# Shaping a nanobody against ClpS

A phenylalanine on one of its helices is the landmark of this site on ClpS, the ATP-dependent Clp protease adaptor from Bacteroidota. The starting nanobody gathers its CDR2 loop around that ring, while its framework and other loops meet nearby aliphatic and charged side chains.

Target sequence: MKEKSKVHESIDSGKNKIWSLTLYNDDIHTFDYVIKALIEVCGHDFVQAEQCAFITHYKGRCQVRTGEREDLKPMKERLVVKELKAIIE

Starting nanobody: QVQLQESGGGLVQAGGSLRLSCVASGRSLEDSSDVWFRQAPGKERKFVAAIYSRRTLYAESVKGRFTISRDNAKNTVHLQMNSLKPEDTAVYYCHSYDRTTKRKYWGKGTQVTVSS

Modelled complex:
């Protein structure tokens, strides 16, 4: 995968923007729950999902995907349906 | 070049069992992260089970009934499905991520139909 999609020039002058889908920690869901959600929704493999779940728990948040906002929106919505805190930023 | 081939699907009565297999051909995938997904008609593809090395994860709806395993000698991942329910009816897909080459592979799917 290209780690970042080609970014269309934003309305902020002089800078291209790559959107990020970020998962934020909660105190409710288990590591396994988060890992399964990342595999299912974001296309992570097992090891990638484990690492992101760890980072989210211990550092408070983890970028789980980058790309076009329209590609990230359905992923965010599916994570929100699973009661996870996800933001496109 | 690498191809994944699922087999073992079919029609079974509720309470029955099936064993799905996913064979990788072309080259060995010994350092792989493998997942079974399933997709019912008109629904999103859902996680069923994953395995990497000796670690496994299961969807809550299948925990205790399904077992994922890997036979590295045969380059094959299995999904043993017991106590099947009509709700398990779906096309089952295997997915493999080769952690050495960073390549992802999908099988074409195998239909599982559980009649009541």
């Amino acid at each position: 995968m290209k780690e970042k999609s080609k970014v269309h020039e934003s309305i902020d002058s002089g800078k291209n923007k790559i959107w990020s889908l970020t998962l934020y920690n909660d105190d409710i869901h288990t590591f396994d729950y988060v890992i399964k959600a990342l595999i299912e929704v974001c296309g992570h493999d097992f090891v990638q999902a484990e690492q992101c779940a760890f980072i989210t728990h211990y550092k408070g948040r983890c970028q789980v995907r980058t790309g076009e906002r329209e590609d990230l929106k359905p992923m965010k919505e599916r994570l929100v349906v699973k009661e996870l805190k996800a933001i496109i930023e | 070049q690498v191809q994944l081939q699922e087999s073992g699907g079919g029609l079974v009565q509720a309470g029955g069992s099936l064993r799905l297999s996913c064979v990788a051909s072309g080259r060995s995938l010994e350092d792989s992260s493998d997942v079974w997904f399933r997709q019912a008609p008109g629904k999103e593809r859902k996680f069923v089970a994953a395995i990497y090395s000796r670690r496994t994860l299961y969807a809550e709806s299948v925990k205790g009934r399904f077992t994922i395993s890997r036979d590295n000698a045969k380059n094959t991942v299995h999904l043993q499905m017991n106590s099947l329910k009509p709700e398990d009816t779906a096309v089952y897909y295997c997915h493999s991520y080769d952690r050495t080459t960073k390549r992802k592979y999908w099988g074409k799917g195998t239909q599982v139909t559980v009649s009541s």

Nothing here was measured: both the structures and the effects on binding are computed. Numbering runs sequentially along each chain, without an antibody scheme. All mutations are in the nanobody, and each variant is made from, and compared with, the best design so far.

## Variant 1

Arginine 99 to tryptophan replaces a CDR3 residue that forms a salt bridge with target Asp45 and rests against Val47. The predicted loss is large. The nanobody can no longer be placed reliably, plausibly because a bulky, neutral indole cannot replace the charge pair.

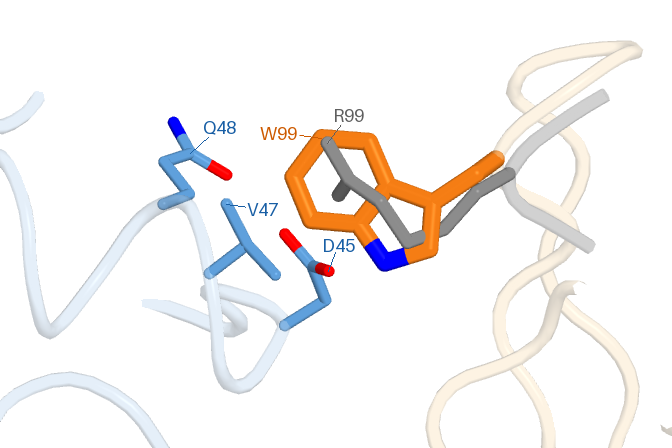
Arginine 99 to tryptophan, overlaid on the earlier pose near Asp45, Val47 and Gln48, with the old side chain gray, the new orange and target residues blue. Throughout, dashed lines are the polar contacts of just the one model drawn; the description keeps to bonds found in a majority of the models.

## Variant 2

In CDR2, arginine 55 to tyrosine alters a side chain that lies against target Phe46 and pairs with Glu50. This is predicted to diminish binding sharply, and no clear binding mode emerges. Tyrosine might still cover a ring, but cannot supply the salt bridge.

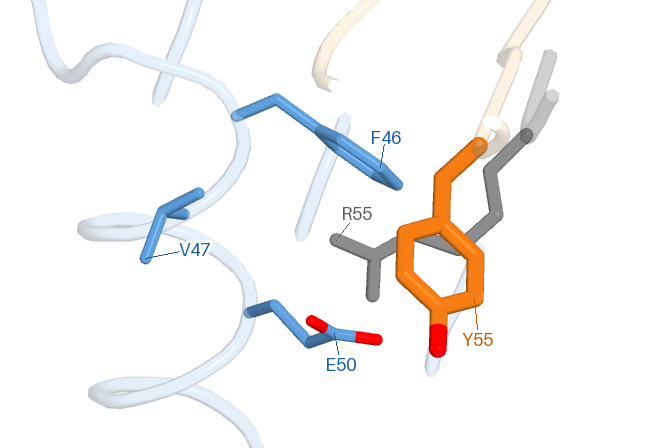
Arginine 55 to tyrosine beside target Phe46, Val47 and Glu50.

## Variant 3

Isoleucine 51 to arginine and threonine 56 to tyrosine change two CDR2 residues that only graze target Phe46. The result is a predicted loss, with uncertain placement. Such faint original contacts do not explain it.

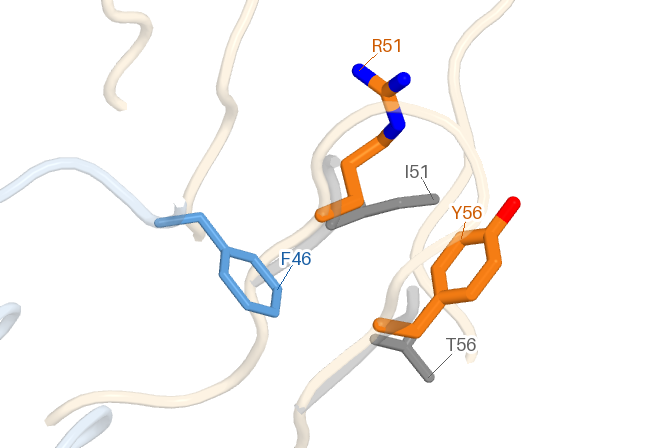
Isoleucine 51 to arginine and threonine 56 to tyrosine near target Phe46.

## Variant 4

Serine 33 to tyrosine comes with alanine 50 to phenylalanine. The CDR1 serine touches target Asp45 and hydrogen-bonds to the Phe46 backbone, while the CDR2 alanine contacts Phe46. Binding is predicted to diminish greatly. No dependable pose remains, perhaps because the added rings crowd a close fit.

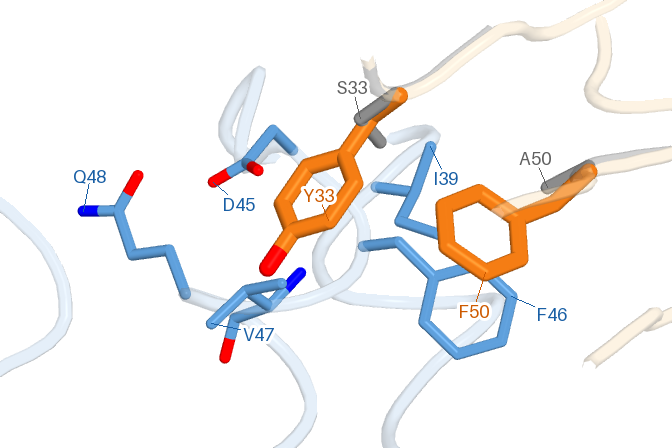
Serine 33 to tyrosine and alanine 50 to phenylalanine, overlaid on the earlier pose near target Ile39, Asp45 and Phe46.

## Variant 5

Leucine 57 to glycine removes a CDR2 side chain nestled among target Asp32, Ile35, Lys36 and Phe46. A large predicted loss follows, leaving the complex ill defined. Glycine probably gives up hydrophobic packing and loosens the backbone.

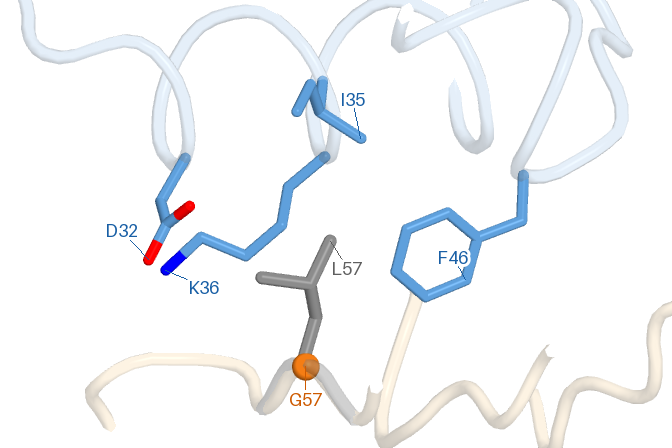
Leucine 57 to glycine, overlaid on the earlier pose among target Asp32, Ile35, Lys36 and Phe46.

## Variant 6

Isoleucine 51 to proline, at the edge of target Phe46, accompanies arginine 55 to leucine, at the Glu50 salt bridge. Together they are predicted to diminish binding severely. No contacts can be trusted; the missing charge, backbone strain from proline, or both could be responsible.

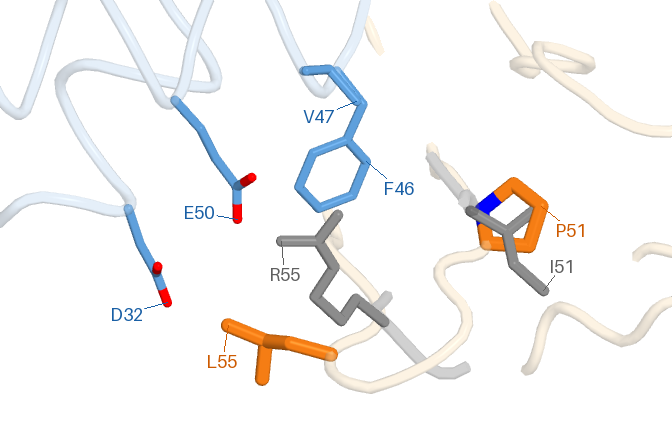
Arginine 55 to leucine and isoleucine 51 to proline, overlaid on the earlier pose near target Phe46 and Glu50.

## Variant 7

Serine 33 to asparagine changes only the hydrogen-bond partner of the target's Phe46 backbone. The predicted loss is steep, with no settled pose. Asparagine can also form hydrogen bonds, which suggests that serine's size and geometry matter.

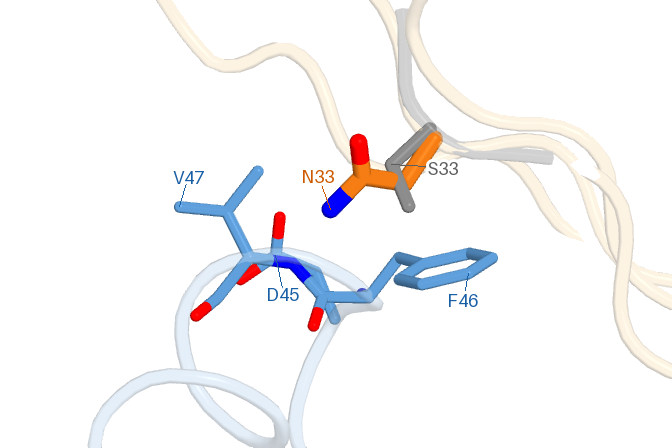
Serine 33 to asparagine, overlaid on the earlier pose beside target Asp45, Phe46 and Val47.

## Variant 8

Isoleucine 51 to tyrosine and alanine 59 to tryptophan enlarge CDR2 residues that brush target Phe46 and Lys36, respectively. The pair brings a large predicted loss and an unreliable pose. The extra bulk may distort the loop, though the contacts give little guidance.

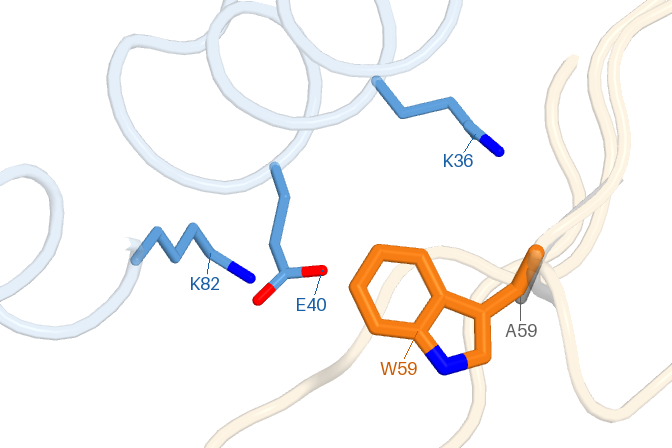
Alanine 59 to tryptophan near target Lys36, Glu40 and Lys82.

## Variant 9

Serine 33 to arginine and alanine 50 to isoleucine replace two small residues facing target Asp45 and Phe46. Binding is predicted to diminish markedly, and no convincing arrangement appears. Arginine could in principle pair with Asp45, but there may be too little room.

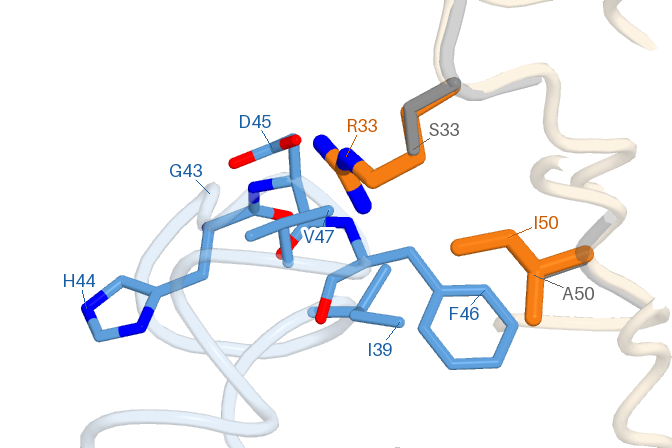
Serine 33 to arginine and alanine 50 to isoleucine, overlaid on the earlier pose near target Ile39, Asp45 and Phe46.

## Variant 10

Tyrosine 52 to glycine takes away a CDR2 ring lying against target Phe46 and Val47. There is a heavy predicted loss. The placement becomes uncertain, probably because these hydrophobic residues lose their cover or the loop gains flexibility.

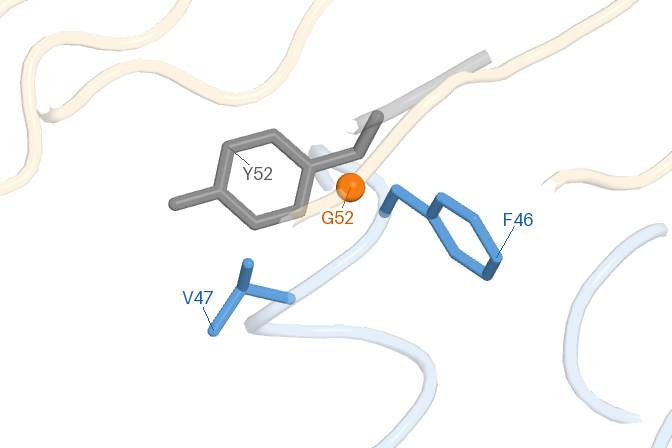
Tyrosine 52 to glycine beside target Phe46 and Val47.

## Variant 11

Lysine 104 to glutamate reverses the charge of a CDR3 residue that hydrogen-bonds to the backbone of target Gly43. This is predicted to boost binding, and the mutation is carried forward. Glu104 makes no persistent contact with the target, so the contacts leave the gain unexplained.

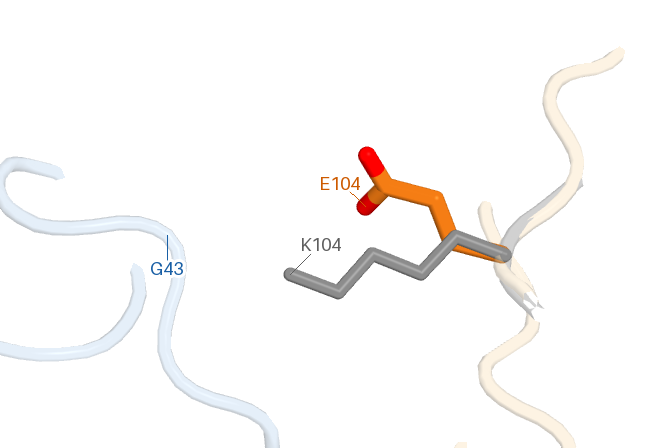
Lysine 104 to glutamate near target Gly43.

## Variant 12

Threonine 56 to leucine puts a more hydrophobic side chain at the fringe of target Phe46. The outcome is a predicted loss. Leucine only skims Phe46, as threonine did, so it apparently adds no useful packing; threonine may suit the local backbone better.

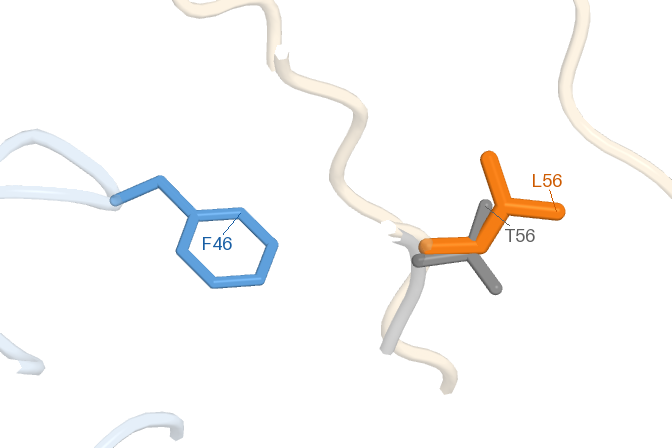
Threonine 56 to leucine beside target Phe46.

## Variant 13

Isoleucine 51 to tryptophan is paired with tyrosine 58 to tryptophan. The isoleucine grazes target Phe46, and the tyrosine's backbone hydrogen-bonds to target Lys36. Binding is predicted to diminish greatly, with no trustworthy pose. A backbone bond need not depend on the side chain, so bulk within CDR2 seems the likelier cause.

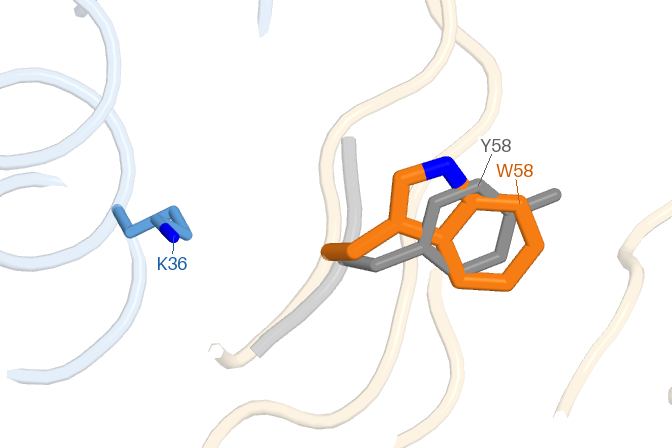
Tyrosine 58 to tryptophan, overlaid on the earlier pose near target Lys36.

## Variant 14

Threonine 56 to isoleucine, bordering target Phe46, joins arginine 99 to tyrosine, at the Asp45 salt bridge. The predicted loss is large and the pose unresolved. Losing the charge pair would fit variant 1, although position 56 may contribute too.

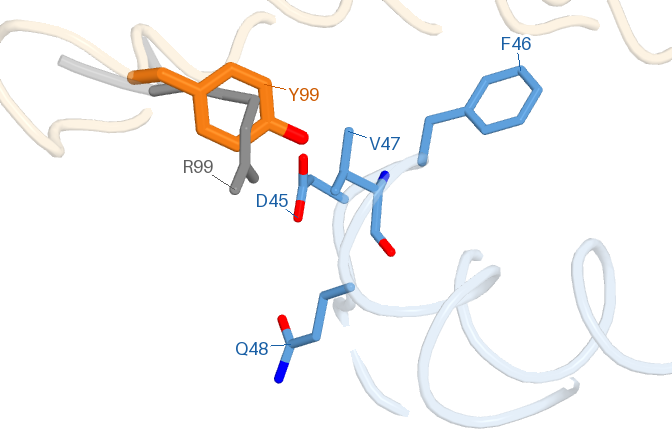
Arginine 99 to tyrosine, overlaid on the earlier pose near target Asp45 and Val47.

## Variant 15

Three mutations arrive together: serine 28 to threonine, tyrosine 52 to histidine and tyrosine 97 to lysine. Ser28 in CDR1 has no lasting target contact, Tyr52 covers target Phe46 and Val47, and Tyr97 in CDR3 leans on target Asp45. The combination gives a predicted gain and becomes the best design so far.

Thr28 stays off the interface, His52 keeps both contacts, and Lys97 adds a salt bridge while still touching Asp45. That charge pair could help, but no mutation can be credited separately.

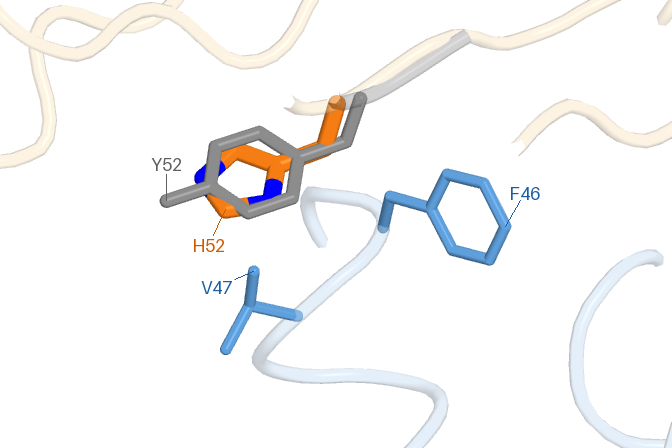
Tyrosine 52 to histidine against target Phe46 and Val47.

## Variant 16

Alanine 50 to valine enlarges a residue touching target Phe46, while lysine 97 to tyrosine restores the original side chain in place of the new Asp45 salt bridge. The pair is predicted to boost binding, and both are kept.

Val50 reaches target Ile39 as well as Phe46, and Tyr97 again rests on Asp45. Valine plausibly fills a small hydrophobic gap, though its effect is not isolated. The salt bridge from position 97 appears dispensable.

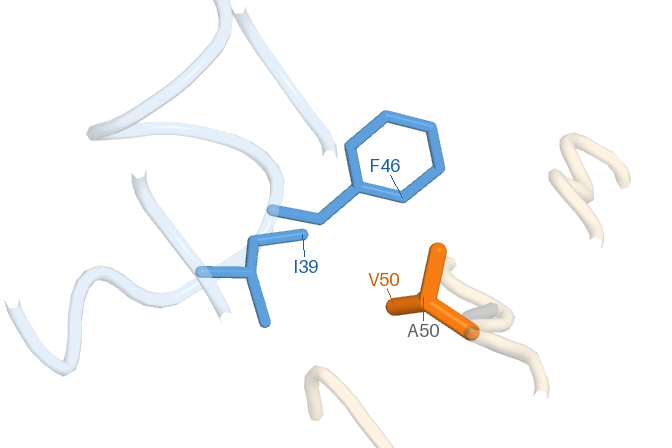
Alanine 50 to valine beside target Ile39 and Phe46.

## Variant 17

Serine 33 to tyrosine, now alone, replaces the residue tucked against target Asp45 and the Phe46 backbone. A large predicted loss results, without a credible pose. As with asparagine, the side chain probably outgrows its space.

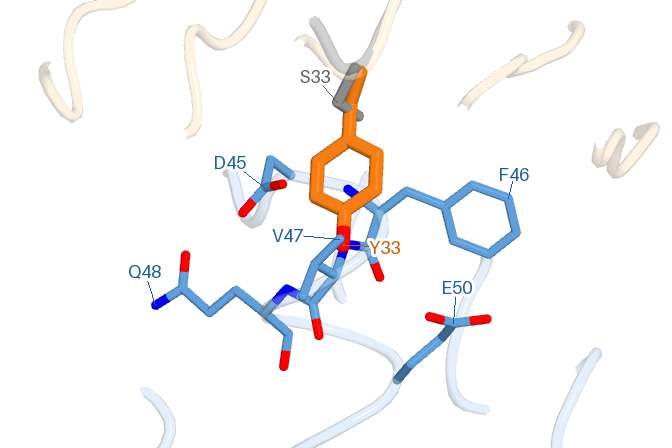
Serine 33 to tyrosine, overlaid on the earlier pose near target Asp45, Phe46 and Val47.

## Variant 18

Valine 50 to alanine and histidine 52 to tyrosine revert residues that between them touch target Ile39, Phe46 and Val47, while arginine 54 to glycine changes a CDR2 residue with no stable target contact. Binding is predicted to diminish.

Ala50 keeps Phe46 but loses Ile39, Tyr52 retains Phe46 and Val47, and Gly54 stays clear. This fits a role for valine's longer reach, although the other mutations may matter.

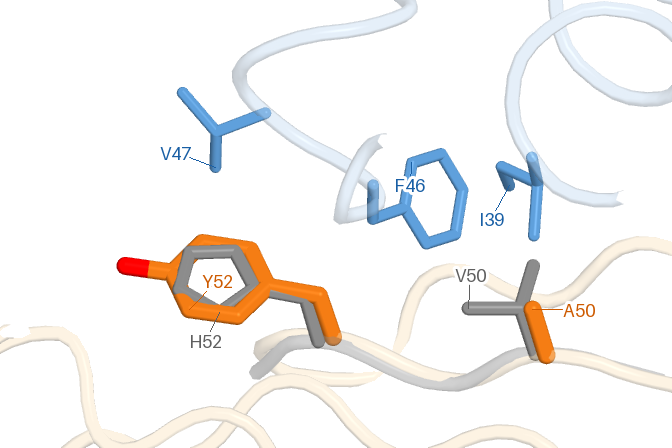
Histidine 52 to tyrosine and valine 50 to alanine near target Ile39, Phe46 and Val47.

## What ClpS wants from a binder

The best design overall is variant 16, carrying serine 28 to threonine, alanine 50 to valine, tyrosine 52 to histidine and lysine 104 to glutamate. Its predicted gain over the start is large, though the modelled interface is only moderately certain.

Final nanobody: QVQLQESGGGLVQAGGSLRLSCVASGRTLEDSSDVWFRQAPGKERKFVAVIHSRRTLYAESVKGRFTISRDNAKNTVHLQMNSLKPEDTAVYYCHSYDRTTKREYWGKGTQVTVSS

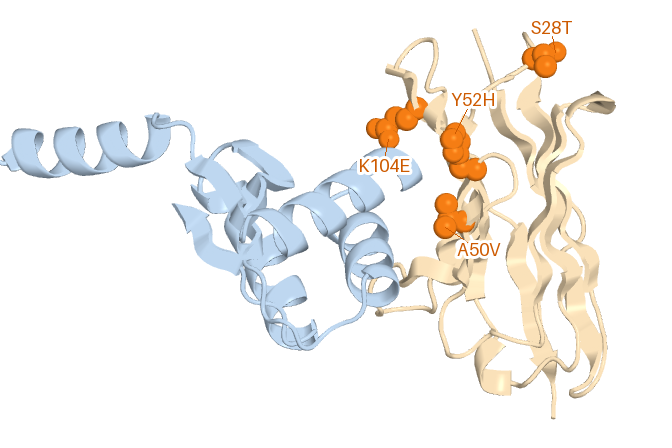
The final complex, with ClpS pale blue, the nanobody pale orange and side chains that differ from the start as orange spheres.

The predictions favor a close-fitting collar around target Phe46: a small serine at binder position 33 to bond with its backbone, a modest hydrophobe such as valine at 50, a ring at 52 and leucine at 57. They also favor arginines at 55 and 99, paired with target Glu50 and Asp45. Glutamate is preferred to lysine at 104, for reasons the contacts do not reveal.

Binder Val35 and Phe47 cover target Ile39, and binder Glu44 pairs with target Arg78, though no variant tests these contacts.

The predictions disfavor enlarging binder Ser33, cutting positions 52 or 57 back to glycine, and swapping either salt-bridging arginine for a neutral residue. Added bulk at 51, 56, 58 and 59 also looks best avoided, although most of that evidence comes from combined mutations.